# Side-chain swaps in a minibinder against V-type ATPase subunit F

The target was V-type H+-transporting ATPase subunit F (ATPVF, ntpF) from Nitrososphaerota.

Target sequence: MKILALGTRAFVSGFMLSGVNGVEVSNSSDALKQIQSLVTDKEIGLILISSDMAEPIYDEITDIRSQHPVPLIYQIPTPGSKTEEVDYRELIKKVLKM

Starting binder: SEEAEELLEELEELFKEIHKQLEELYKKYEEAEEKGDEKKAEKYFKRYIKLALQLAEILMTMQSYKINGKEGDIEKVLEPLIKLGKKVVNN

Predicted structure:
Amino acid sequence: MKILALGTRAFVSGFMLSGVNGVEVSNSSDALKQIQSLVTDKEIGLILISSDMAEPIYDEITDIRSQHPVPLIYQIPTPGSKTEEVDYRELIKKVLKM
Amino acid sequence: SEEAEELLEELEELFKEIHKQLEELYKKYEEAEEKGDEKKAEKYFKRYIKLALQLAEILMTMQSYKINGKEGDIEKVLEPLIKLGKKVVNN
């Protein structure tokens, strides 16, 4: 299974230099469209998205997570406003299927 | 089991620390960018990417496990993950 980075040019460029494929998007609305397409790709196990890109579409991502447990859609922290605190215990339990 | 709960708490704290370090590295990258210090900006951004990929490795490893509610299986899964997380945090 593969890892895919999704975000701004700055965010994805570093991952691409490390050999991780990236998809550049300009805003959260476009990111959501890409996520909706990417979750049907059986080769992708993990989508990395910056927390600031994910924040405006948090509810929509939550719906996608409920329908598609794979790929894991994971928010990588960037400095900025957090509308919800991360519940790491529940995240760990969910990924481990506990 | 009390041991599984302690291991979950330890892994949770490792995740919190990794996220804290990611935020700190990105802030330092942004500060260096604002000052025009390209050398520091590249240093902090590379560290941010490396740490994010190490976290991604932990997540991919977690996805490969299957826990079916057996007590011994939970601890056998959590202990290696904690070792990985400690290596990442201390890197």

All structures and outcomes described here were predicted computationally, and none was verified by measurement.

## Trial 1: E9Q/E12Y/M60F

Binder E9 grazed target R89, E12 lay against target Y88 and R89, and M60 covered target M1, I3 and L46. Per the model, binding moved downward relative to the starting design, which remained the incumbent. Q9 hydrogen-bonded to R89 and Y12 kept both partners, but F60 retained only M1. A rigid ring may have fitted this nonpolar patch less well than flexible methionine.

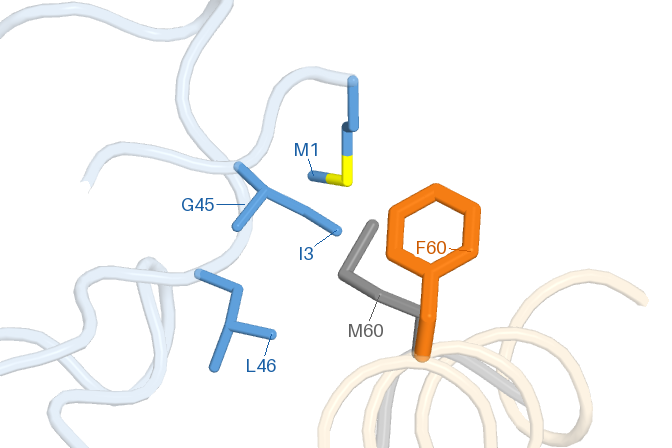
M60F beside target M1, I3, G45 and L46, with the old side chain gray, the new one orange and target residues blue. Dashes in these pictures mark polar contacts in a single prediction; the text goes by what most predictions agree on, which may be fewer bonds.

## Trial 2: Y29H/Q63V/S64E

Binder Y29 brushed target A10, and S64 had no stable partner. Q63 touched target L72 and formed backbone-mediated hydrogen bonds with target G45 and K97. The predicted binding verdict was favorable, and all three swaps entered the incumbent. V63 gave up those bonds and nestled against target V70 and L72, while H29 and E64 made no lasting contact. A better hydrophobic match plausibly helped, although valine was not tested alone.

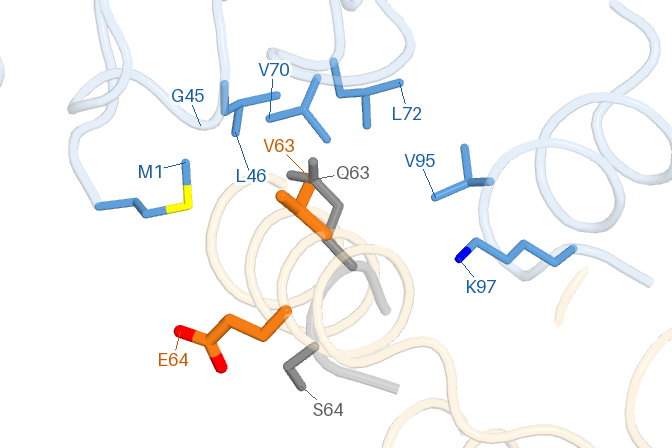
Q63V/S64E near target G45, V70, L72 and K97.

## Trial 3: H19V/E30D/M62L

Binder H19 hydrogen-bonded to target Y74 and Y88, E30 touched target P79, and M62 met target I92, V95 and L96. Swapped into the incumbent, the new residues impaired modelled binding. D30 and L62 preserved their contacts, but V19 only skimmed the tyrosines. Valine's side chain cannot hydrogen-bond, making it the likeliest cause.

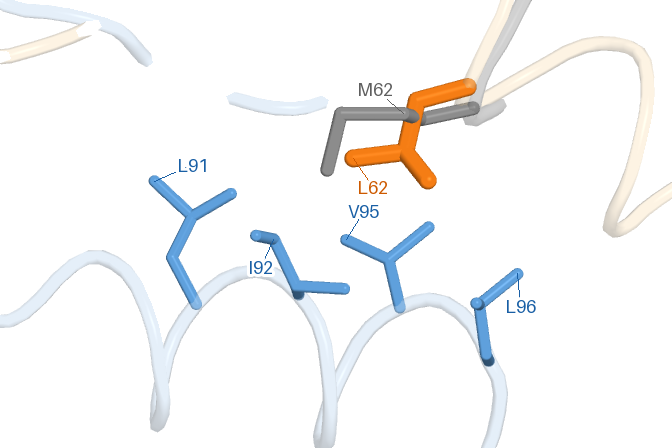
M62L beside target I92, V95 and L96.

## Trial 4: L22Y/A56F/L59A

Binder L22 rested on target P77, A56 on target L48, and L59 on target L46, L72 and Y74. Predicted binding went down sharply. The binder could not be placed reliably, so no new contacts could be read. Phenylalanine may have crowded the interface while alanine stripped away neighboring hydrophobic contact.

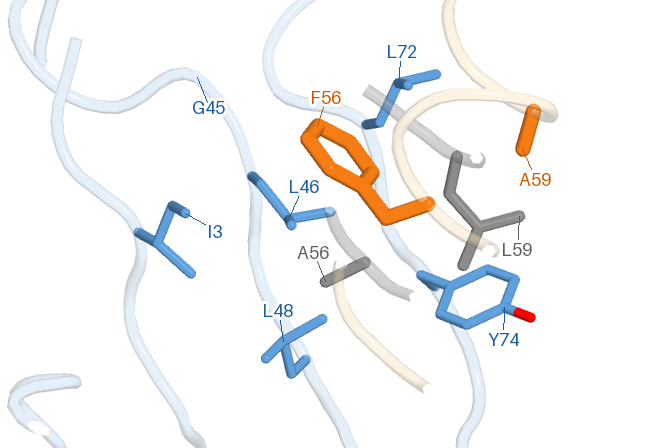
A56F/L59A with target L46, L48, L72 and Y74.

## Trial 5: L11Y/A52P/M60E

Binder L11 contacted target I92, A52 faced target F15, and M60 spanned target M1, I3, G45 and L46. Per the model, binding moved far downward from the incumbent. No dependable bound arrangement emerged. Proline probably disturbed the binder's second helix, and glutamate would have brought charge to a nonpolar patch.

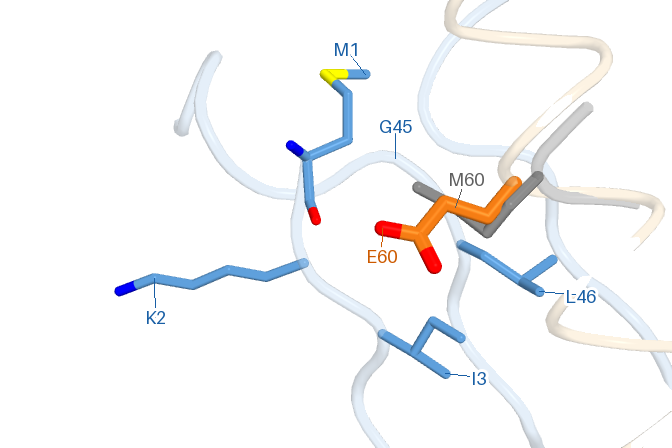
M60E with target M1, I3, G45 and L46.

## Trial 6: L8W/L22I/V77F

Binder L8 touched target R89, I92, K93 and M98, while L22 and V77 met target P77 and L96, respectively. The computed binding verdict was unfavorable. I22 kept P77, but W8 lost M98 and F77 disengaged from the target. Binder I74 also lost M98, suggesting that the larger rings disrupted the fit around the target's C-terminal end.

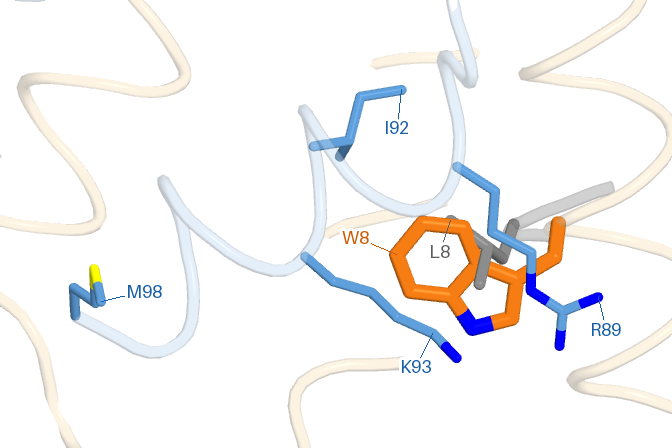
L8W among target R89, I92, K93 and M98.

## Trial 7: E12D/Y48E/L55G

Binder E12 formed a salt bridge with target R89, and L55 touched target Y74. Y48 lay against target I76 and hydrogen-bonded to the backbone of target P77. Introduced into the incumbent, the swaps weakened predicted binding. D12 exchanged its salt bridge for a hydrogen bond to the target Y88 backbone, E48 had no steady partner, and G55 scarcely reached Y74. Any of these shortened residues could have contributed.

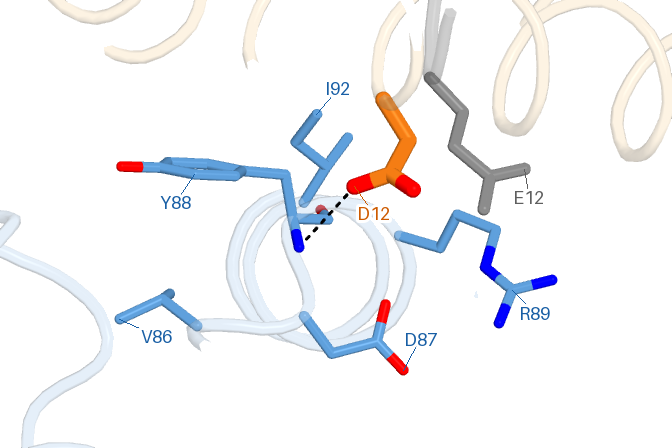
E12D near target D87, Y88 and R89.

## Trial 8: H19Y/V63R/K66N

Binder H19 linked target Y74 and Y88, and V63 touched target V70 and L72. K66 lay along target P69, V70 and V95, with hydrogen bonds to target K94 and K97. Expected binding went down steeply. Y19 lost the tyrosine bonds and met target P77 and T83, while N66 lost steady contact altogether. R63 added target M1 and G45, but its charge probably suited those nonpolar surroundings poorly.

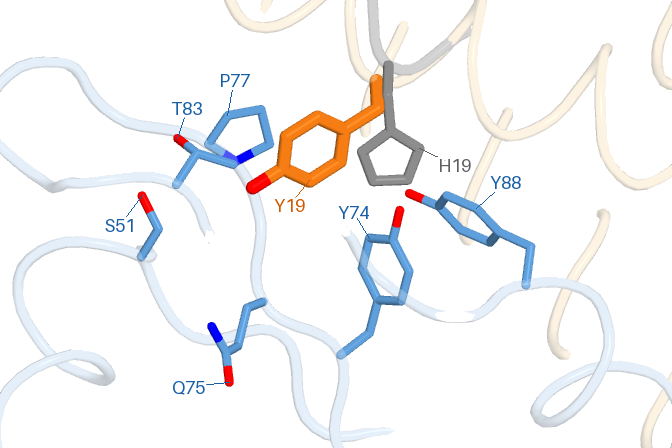
H19Y with target Y74, P77, T83 and Y88.

## Trial 9: I49T/A52Y/I67L

Binder I49 and A52 shared target F15, and I67 touched target M1 and V70. Relative to the incumbent, modelled binding moved strongly downward. T49 traded F15 for a hydrogen bond to target S18, Y52 added target I76, and L67 kept its partners. Binder L22 and E23 both lost target P77, so the bulky tyrosine may have wedged the surfaces apart.

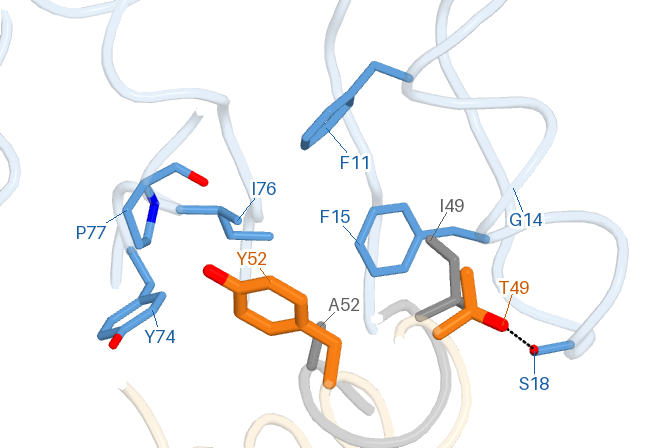
I49T/A52Y beside target G14, F15, S18 and I76.

## Trial 10: F15L/H19M/L22M

The binder's F15 sat among target Y74, Y88 and I92, H19 bonded to both tyrosines, and L22 touched target P77. The predicted verdict on binding was unfavorable. L15 retained only I92, M19 kept its neighbors without the hydrogen bonds, and M22 added target I76. Nonpolar contact apparently could not replace the aromatic and polar interactions with the tyrosines.

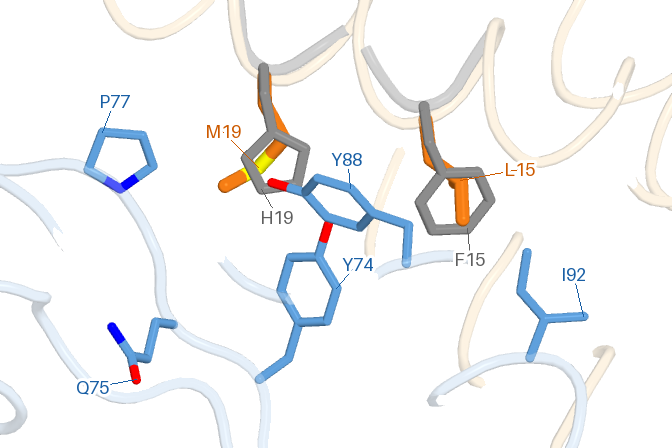
F15L/H19M near target Y74, P77, Y88 and I92.

## Trial 11: E23L/Y26I/M62W

Binder E23 touched target P77, Y26 covered target T78 and P79, and M62 met target I92, V95 and L96. The swaps did not appreciably alter predicted binding, and the incumbent was kept. L23 merely brushed T78, I26 retained P79, and W62 lay against target L72 and L96. These positions seemed tolerant, although opposing effects could have cancelled.

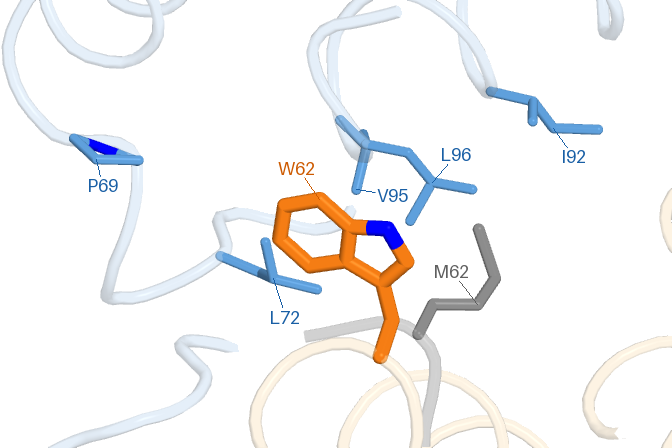
M62W among target L72, I92, V95 and L96.

## Trial 12: V63F/I67T/I74G

Binder V63 contacted target V70 and L72, I67 met target M1 and V70, and I74 touched target L96 and M98. Computed binding went down by a wide margin. F63 exchanged L72 for M1, T67 disengaged, and G74 hardly reached L96. Binder K66 also lost target P69 and V70. Removing both isoleucines while enlarging position 63 probably unsettled this hydrophobic cluster.

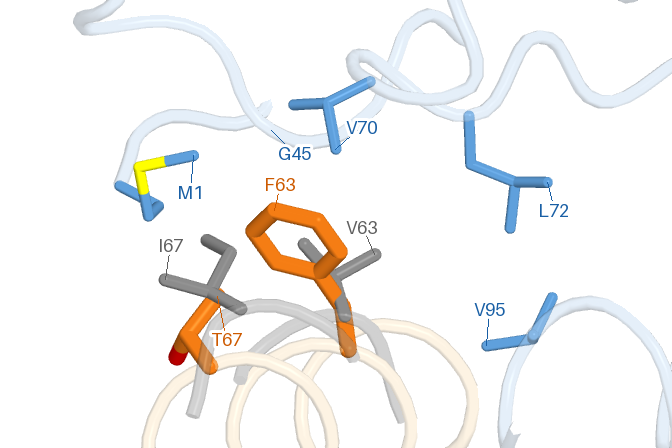
V63F/I67T beside target M1, V70 and L72.

## Trial 13: E9T/H19N/K66R

Binder E9 grazed target R89, H19 hydrogen-bonded to target Y74 and Y88, and the K66 side chain bonded to the backbone of target K94. Per the model, binding moved upward, and this design became the incumbent. T9 hydrogen-bonded to R89, N19 preserved both tyrosine bonds, and R66 bonded to the backbones of target K94 and V95. These polar contacts plausibly explained the gain, but no single swap could be credited.

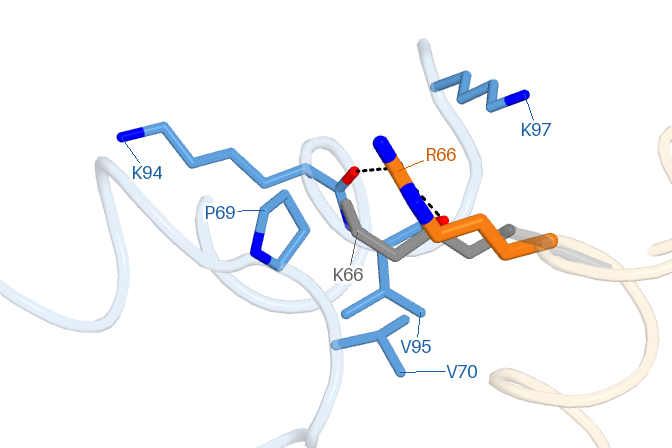
K66R with target P69, K94, V95 and K97.

## Trial 14: A56G/M60L/E71P

Binder A56 lightly touched target I3, L46 and L48, M60 covered target M1, I3, G45 and L46, and loop residue E71 had no stable partner. The modelled binding verdict was neutral, so the swaps were not retained. G56 remained marginal, P71 stayed unengaged, and L60 kept all but L46. Leucine appeared to be an adequate aliphatic substitute for methionine.

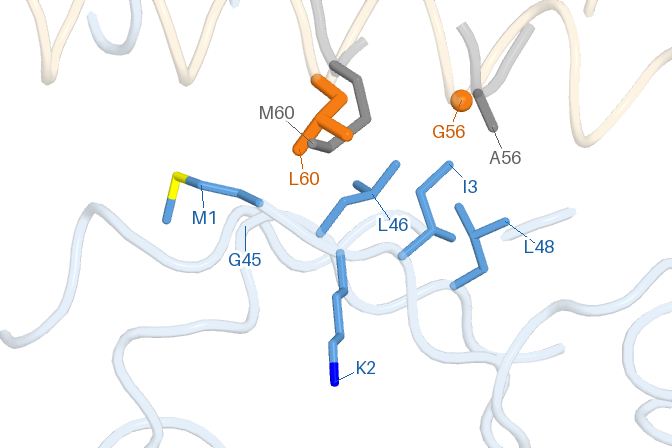
A56G/M60L near target M1, I3, L46 and L48.

## Trial 15: E12L/L22E/I74R

Binder E12 was salt-bridged to target R89, close to the like-charged target D87. L22 touched target P77, and I74 met target M98. Placed in the incumbent, the swaps impaired predicted binding. L12 lay against target Y88 and R89, E22 kept P77, and R74 left M98 to hydrogen-bond with the target L96 backbone. Losing the salt bridge and adding charge at two hydrophobic positions may have outweighed any relief from D87.

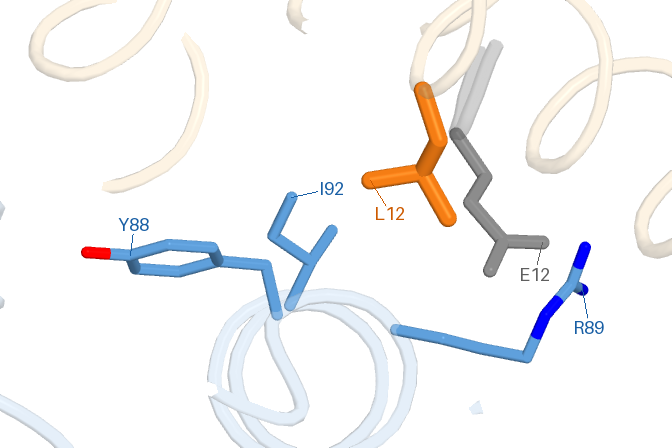
E12L beside target Y88, R89 and I92.

## Trial 16: A52G/Y65F/P80K

Binder A52 touched target F15 and I76, Y65 skimmed target L96, and P80 made no lasting contact. Predicted binding stayed about level, and the incumbent stood. G52 only brushed F15, F65 settled against L96, and K80 remained unengaged. Added contact at L96 may have offset the loss at position 52.

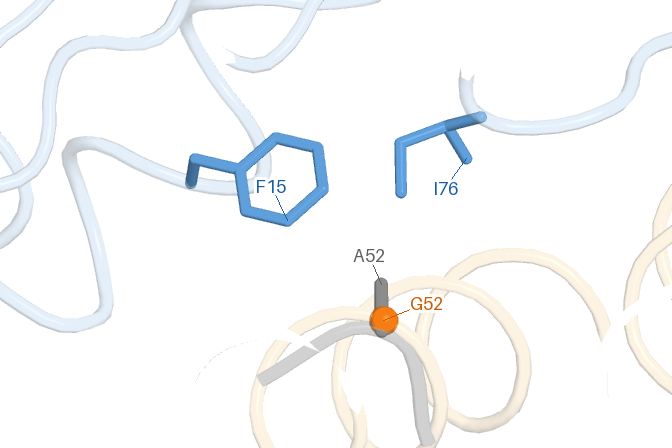
A52G with target F15 and I76.

## Final design and interface preferences

The best design came from trial 13 and carried E9T/H19N/Y29H/Q63V/S64E/K66R. It was predicted to bind better than the start, with a confidently modelled interface.

Final binder: SEEAEELLTELEELFKEINKQLEELYKKHEEAEEKGDEKKAEKYFKRYIKLALQLAEILMTMVEYRINGKEGDIEKVLEPLIKLGKKVVNN

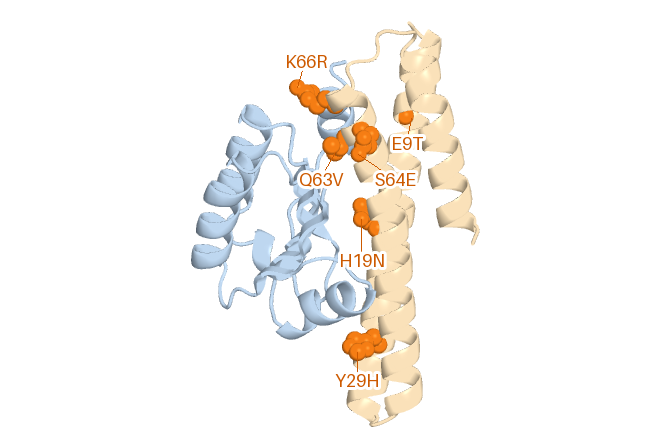
The final complex, with the target pale blue, the binder pale orange and side chains differing from the start as orange spheres.

Because swaps came in groups, preferences at single positions remained inferences. The predictions favored a hydrophobic center, with binder L59, methionine or leucine at 60, and a compact valine at 63 covering the target surface around I3, L46, V70 and L72. Binder L8, M62, I74 and V77 held the target's C-terminal end, while aromatic F15 and Y48 engaged target Y88 and I76, respectively.

Around that center, the predictions favored specific polar partners: asparagine or histidine at binder 19 for target Y74 and Y88, glutamate at 12 for target R89, and a long basic side chain at 66 for the target backbone near K94. They favored keeping binder 52 and 56 as small as alanine or glycine. They disfavored designs with proline at 52, charged or aromatic side chains at 60 or 63, or a residue at 19 that gave up the hydrogen bonds to the target's tyrosines.